Client: The target is ribosome-binding factor A from an unclassified Mesorhizobium, and the starting design is a 67-residue minibinder.

Target sequence: MVADEKVKSAISKVVRDKIHSGKILNVVVNRDTTTDGDNILNVYVIFDSKNNKIDARETIGITRQVRNNLSEIGEDSFPIFFYVAKSEAGDLAEAK

Starting design: NIEELLKDGGRYELAFFREPDGSGLYKVLAYNEKKDEVVVLKKDLTDKEAADLYMKIRKEYPKHFLN

Predicted structure:
Amino acid sequence: MVADEKVKSAISKVVRDKIHSGKILNVVVNRDTTTDGDNILNVYVIFDSKNNKIDARETIGITRQVRNNLSEIGEDSFPIFFYVAKSEAGDLAEAK
Amino acid sequence: NIEELLKDGGRYELAFFREPDGSGLYKVLAYNEKKDEVVVLKKDLTDKEAADLYMKIRKEYPKHFLN
């Protein structure tokens, strides 16, 4: 999909700018719909940290900033963020 | 529950964290801006259930989220 690399880049920039309590290893984006038919992006943020935790306060504002960046490139799907420690990631750690 | 959180007049940010038990399920953390606190709202959600919940809550309580 031509837009998928742009979407991943727009999201990754925000996540890496906001989150510093862990190292961001990958950002995996899957298009989906909710049961009610909303167009969403399932965003998996794979991180590495000593305690398998990141500071949840660092996630404040990520959705708003990502939505702004996505709107600028014409992507209207709503981003939903799932934070996954490397040790819990399984195959997500290697997804493209 | 979410209704109890909203009674304090605060604004919230929700995030989903994969549980550390190998299940592949997620917990929902809510950051309460007014109290500067993080609480766990729900556990043991699939990513589908989490996405459905999130979009439902945003539609029902649009003024209470930081985005």

How does the binder sit?

Consultant: Its first strand pairs with a target strand at Tyr83. Its second helix lies across the target's sheet, covering Phe78, Ile80 and Phe82 and reaching the loop at Thr35. Its second and third strands meet the target around Ala56, Arg57 and Ile60. All structures and outcomes here are computed predictions, with no binding measurements behind them.

Client: What happens when arginine 18 to phenylalanine is introduced in the first strand?

Consultant: Predicted affinity decreases. The ring keeps the backbone pairing with target Tyr83 and still touches Val84 and Glu88. It cannot make the arginine's hydrogen bond to the target's Glu88 backbone, which probably accounts for the loss.

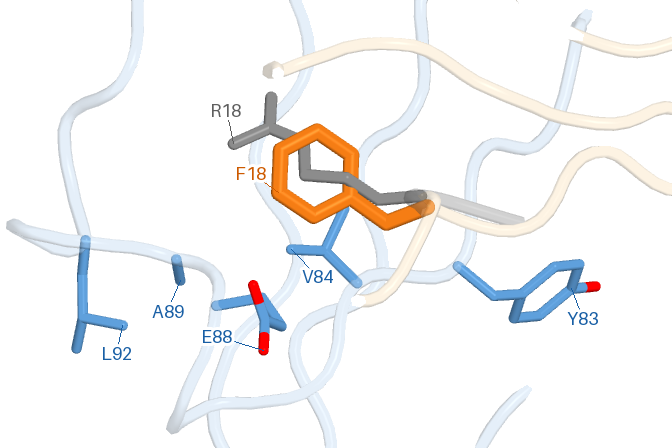
Arginine 18 to phenylalanine near target Tyr83, Val84 and Glu88, with the old side chain gray, the new one orange and target residues blue. The close-ups each come from a single predicted structure, whose polar contacts are dashed; the description keeps to bonds found in a majority of the models.

Client: And glutamate 13 to glutamine, on the same strand?

Consultant: Predicted affinity holds steady. Glutamate rests against target Ile60, and glutamine touches Thr59 as well, while binder Val38 loses contact with target Ala56. The negative charge seems dispensable, but the starting design remains the current lead.

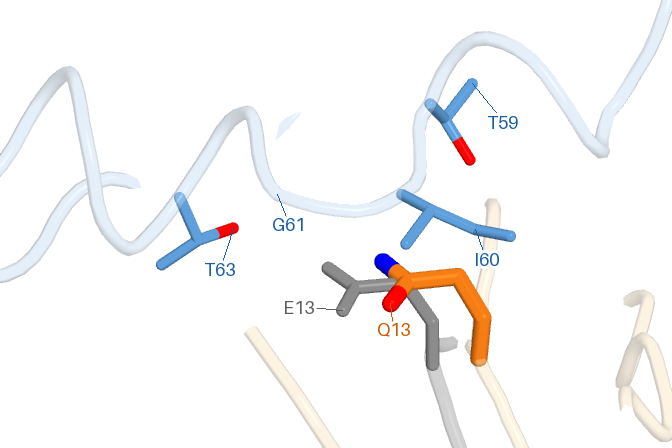
Glutamate 13 to glutamine beside target Thr59 and Ile60.

Client: What about aspartate 47 to lysine, in the second helix?

Consultant: That mutation is predicted to impair binding. Aspartate hydrogen-bonds to target Tyr44 and touches Phe82. Lysine lies against both, plus Asn42, but the hydrogen bond disappears. A long, positive side chain may fit poorly here.

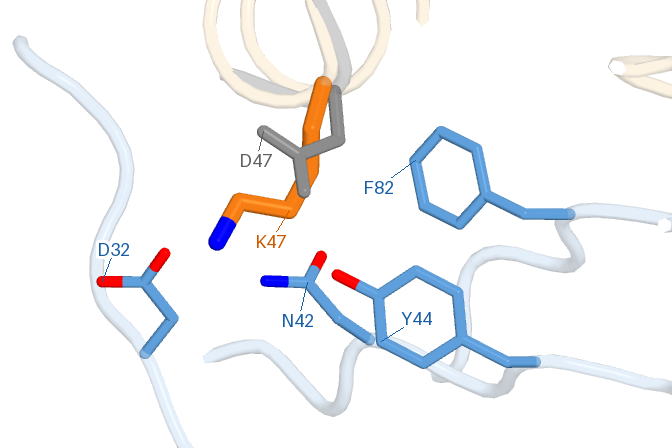
Aspartate 47 to lysine among target Asn42, Tyr44 and Phe82.

Client: Farther along that helix, how does arginine 58 to tyrosine fare?

Consultant: It performs about the same in silico. The arginine touches target Phe78 but sits near the like-charged Arg67. Tyrosine keeps the Phe78 contact and hydrogen-bonds to Arg67. Elsewhere, binder Ala51 meets target Ile80 and binder Met55 leaves target Asp38. The friendlier local chemistry brings no net gain.

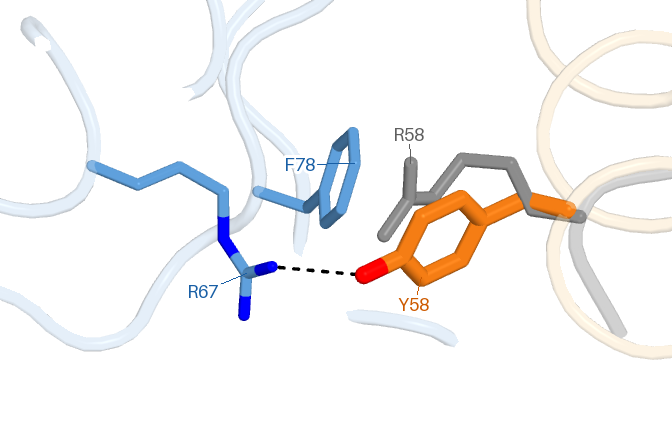
Arginine 58 to tyrosine next to target Arg67 and Phe78.

Client: Suppose the charge is reversed, with arginine 58 to glutamate?

Consultant: Predicted affinity is essentially unchanged. Glutamate also touches target Phe78, though no salt bridge to Arg67 forms, and binder Leu66 picks up target Ile60. Since positive, neutral and negative residues fare alike, the apparent repulsion probably costs little.

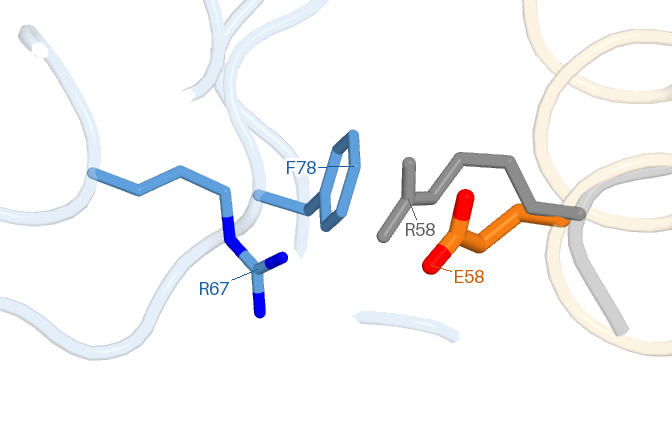
Arginine 58 to glutamate with target Arg67 and Phe78.

Client: What does aspartate 47 to phenylalanine do?

Consultant: It underperforms the current lead in silico. The ring touches target Phe82 but gives up the hydrogen bond to Tyr44, and binder Tyr31 loses target Arg57. Lysine and phenylalanine are both larger than aspartate and both drop that bond, so either bulk or the missing bond could be responsible.

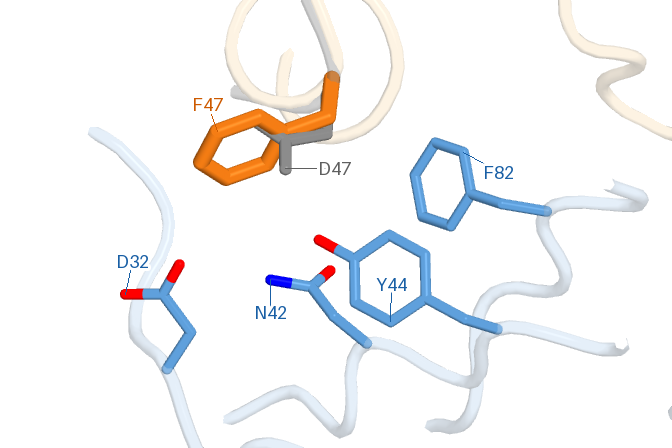
Aspartate 47 to phenylalanine near target Tyr44 and Phe82.

Client: In the second strand, what comes of tyrosine 31 to phenylalanine?

Consultant: Predicted binding stays about level. The ring keeps target Ile60 and trades Arg57 for Ala56. Binder Val38 loses its own contact with that alanine, while the backbone of binder Asn67 gains a hydrogen bond to target Arg67. The tyrosine's hydroxyl appears to contribute little.

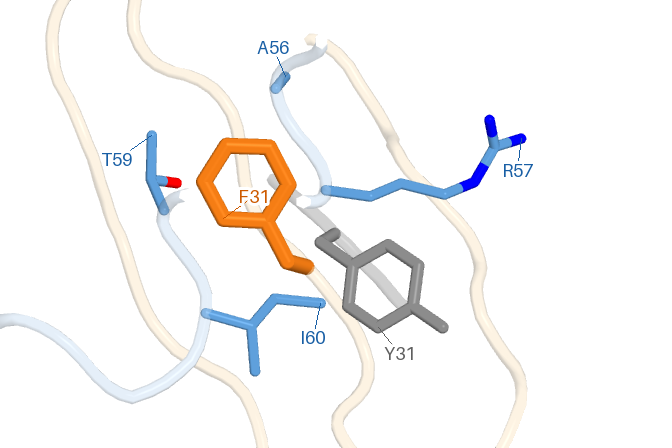
Tyrosine 31 to phenylalanine beside target Ala56, Arg57 and Ile60.

Client: How about alanine 50 to aspartate, in the second helix?

Consultant: Predicted affinity decreases sharply. Both side chains lie against target Phe82, but a small methyl group suits an aromatic surface. A carboxylate there probably has to shed water without finding a polar partner, and it needs more room. An unchanged contact can conceal a serious chemical mismatch.

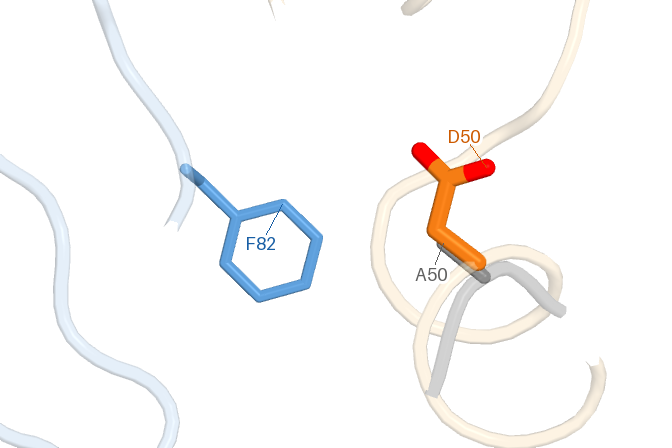
Alanine 50 to aspartate against target Phe82.

Client: And valine 38 to phenylalanine, in the third strand?

Consultant: Predicted affinity increases. Valine reaches only target Ala56, whereas phenylalanine spans Ala56, Arg57 and Ile60, although binder Tyr31 gives up its Arg57 contact. The larger ring likely covers this partly hydrophobic patch more fully. This design becomes the current lead, and the next step builds on it.

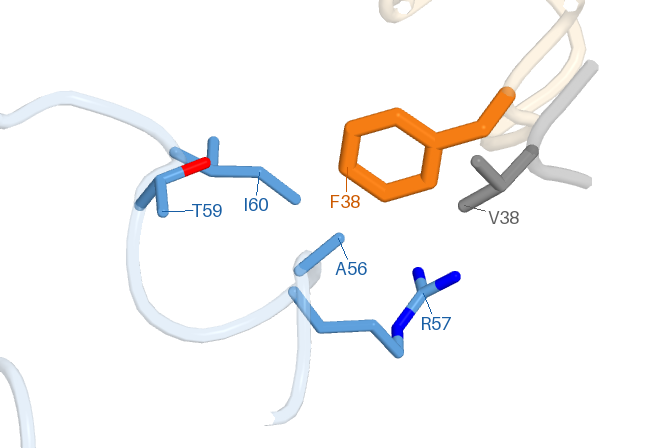
Valine 38 to phenylalanine facing target Ala56, Arg57 and Ile60.

Client: With Phe38 in the binder, what does lysine 48 to histidine do?

Consultant: It is predicted to leave binding much as it is. From the second helix, lysine hydrogen-bonds to the backbone of target Thr33. Histidine bonds to Thr35 instead, and binder Asp52 loses some packing against that threonine. One polar contact seems to substitute for another, so the lysine stays.

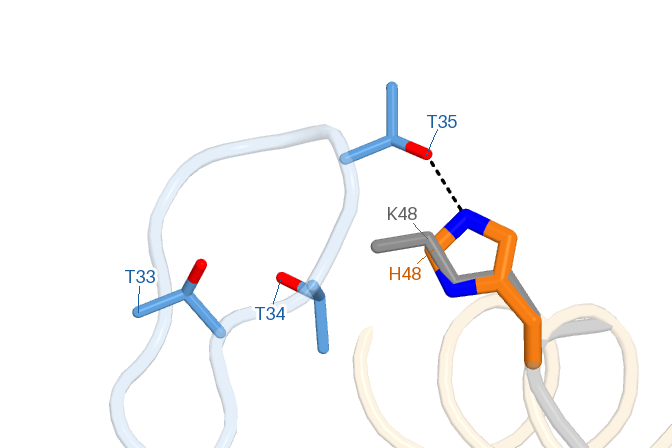
Lysine 48 to histidine near target Thr33 and Thr35.

Client: What about glutamate 13 to leucine?

Consultant: It matches the current lead in silico. In that lead, the glutamate hydrogen-bonds to target Thr63 and to the backbone at Gly61 and Thr63. Leucine exchanges those bonds for packing against Ala56 and Ile60. Other contacts shift too: binder Leu66 gains a backbone hydrogen bond with target Gly61, while binder Phe16 loses one with target Phe81. The gains and losses may simply cancel.

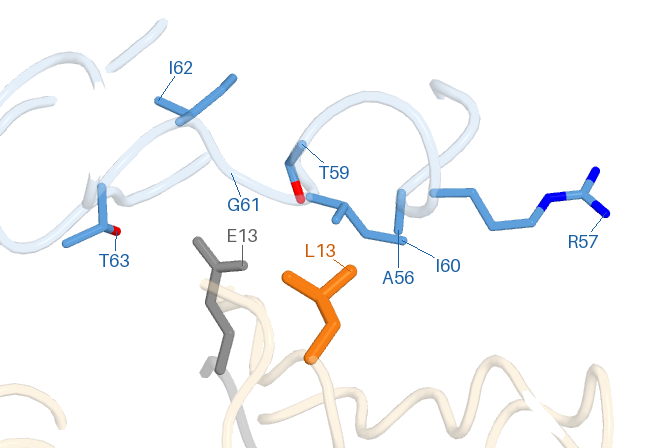
Glutamate 13 to leucine among target Ala56, Ile60, Gly61 and Thr63.

Client: And tyrosine 31 to tryptophan?

Consultant: There is no clear change in predicted affinity. The larger ring touches only target Ile60, just as tyrosine does in the current lead. Binder Glu13 also settles against that isoleucine and loses a hydrogen bond to target Thr63. The extra aromatic surface finds no new partner.

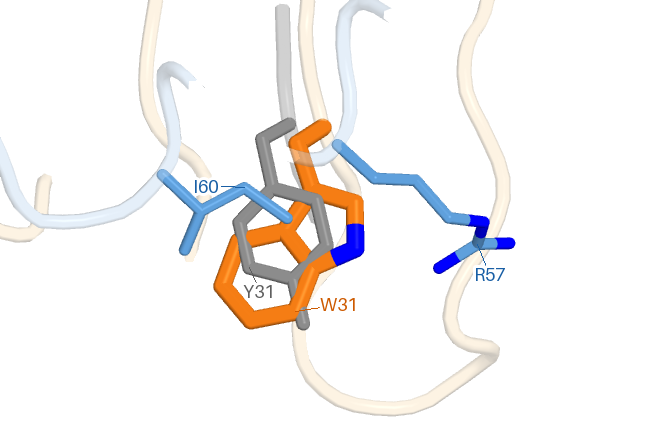
Tyrosine 31 to tryptophan near target Arg57 and Ile60.

Client: Also in the second strand, how does tyrosine 26 to glutamine fare?

Consultant: This step is predicted to impair binding. Glutamine still touches target Phe82, but a flexible amide is probably a poorer partner for it than an aromatic ring. Binder Glu13 shifts as it does with Trp31, where predicted affinity holds, so the lost ring is the likelier cause.

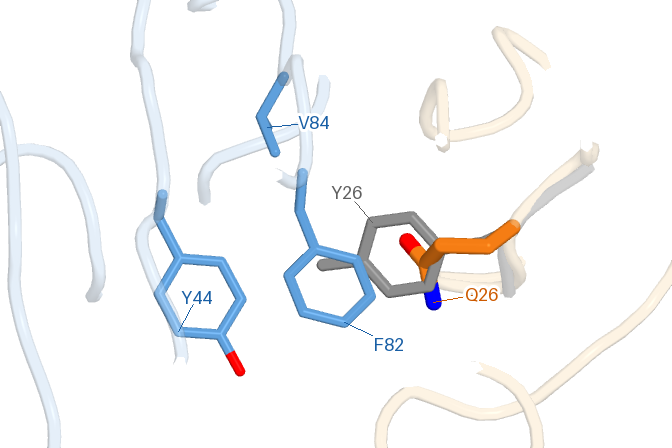
Tyrosine 26 to glutamine beside target Phe82.

Client: What follows from aspartate 52 to glutamate, in the second helix?

Consultant: Predicted affinity is about the same. Both acids hydrogen-bond to the side chain and backbone of target Thr35, and the longer one also touches Thr34. Binder Lys59 gains a salt bridge with target Asp36, while binder Arg11 approaches the like-charged target Arg64. The loop apparently accepts either length.

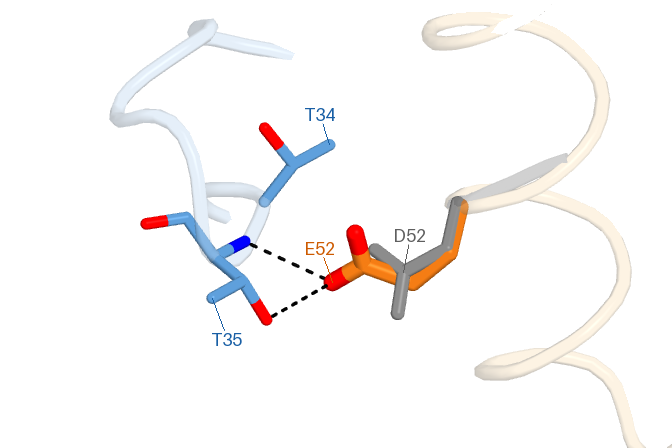
Aspartate 52 to glutamate next to target Thr34 and Thr35.

Client: And glutamate 4 to lysine, in the first helix?

Consultant: No effect on binding is predicted. Neither side chain makes lasting contact with the target, and the only difference at the interface is that binder Glu13 touches target Ile60. That fits a position away from the binding face.

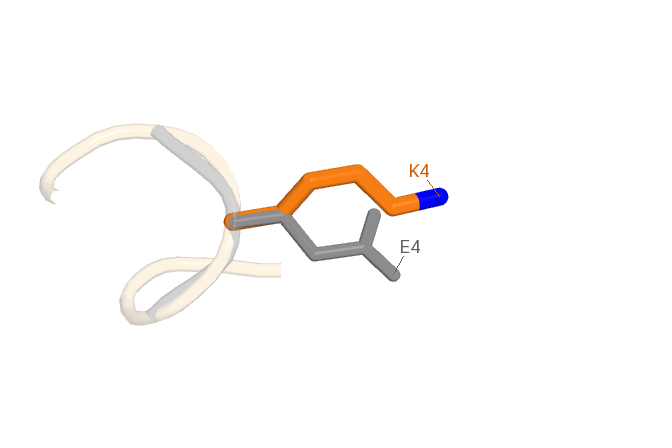
Glutamate 4 to lysine, with no target residue close enough to be drawn.

Client: What does methionine 55 to glutamine do in the second helix?

Consultant: It outperforms the current lead in silico. Methionine lies among target Thr34, Asp38, Ile40, Phe78 and Ile80. Glutamine loses Ile80, keeps the others and adds a hydrogen bond to Asp38. This site is partly polar, so an amide of similar length may suit it better. Binder Lys59 also gains a salt bridge with target Asp36, and binder Phe65 meets target Phe78, which may contribute. Gln55 joins Phe38 in the new current lead.

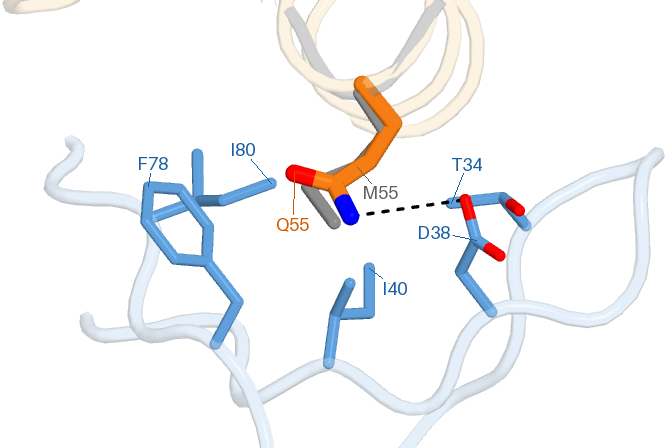
Methionine 55 to glutamine among target Thr34, Asp38, Ile40, Phe78 and Ile80.

Client: On that background, what about aspartate 47 to proline?

Consultant: Predicted affinity stays level, so the aspartate is kept. Proline replaces the hydrogen bond to target Tyr44 with packing and still touches Phe82. Binder Phe16, Tyr26 and Ala51 gain contacts with target Phe81, Val84 and Ile40, respectively. The hydrogen bond is therefore not essential, at least in this design. Bulk may better explain the lysine and phenylalanine results, and proline is often tolerated near the start of a helix.

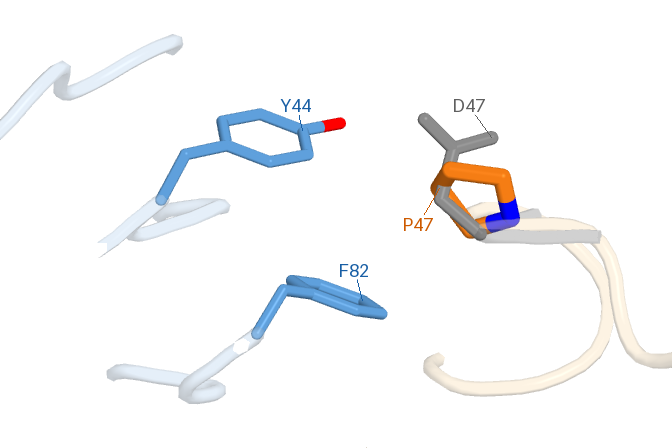
Aspartate 47 to proline beside target Tyr44 and Phe82.

Client: Which design comes out best overall?

Consultant: The one carrying valine 38 to phenylalanine and methionine 55 to glutamine. It outperforms the starting design in silico by a large margin, and its interface is predicted with confidence.

Final design: NIEELLKDGGRYELAFFREPDGSGLYKVLAYNEKKDEFVVLKKDLTDKEAADLYQKIRKEYPKHFLN

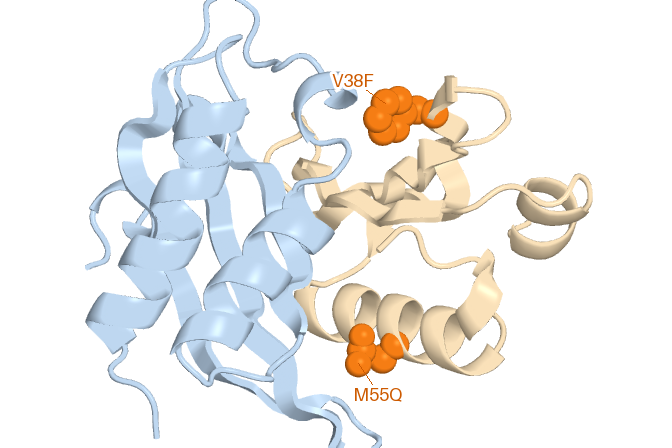
The whole final complex, with the target pale blue, the binder pale orange and the side chains that differ from the start as orange spheres.

Client: So what does this target want from a binder?

Consultant: The predictions favor a strand paired with the target at Phe81 and Tyr83, beside nonpolar cover for its Phe78, Ile80 and Phe82. Binder Phe16, Phe17 and Tyr54 supply much of the packing, though no step tests them. Around target Phe82, the preference is for an aromatic ring at binder position 26, a small nonpolar residue at 50 and a compact one at 47.

They also favor a large hydrophobic side chain at binder position 38, over target Ala56, Arg57 and Ile60. Glutamine at binder position 55 suits target Asp38, and arginine at binder position 18 reaches the target's Glu88 backbone. Binder positions 4, 13, 31, 48, 52 and 58 tolerate the alternatives tried, with no predicted gain.

Above all, the predictions argue against an acid at binder position 50, pressed against target Phe82. They also disfavor bulky residues at 47, losing the ring at 26, and exchanging the hydrogen-bonding arginine at 18 for a nonpolar ring.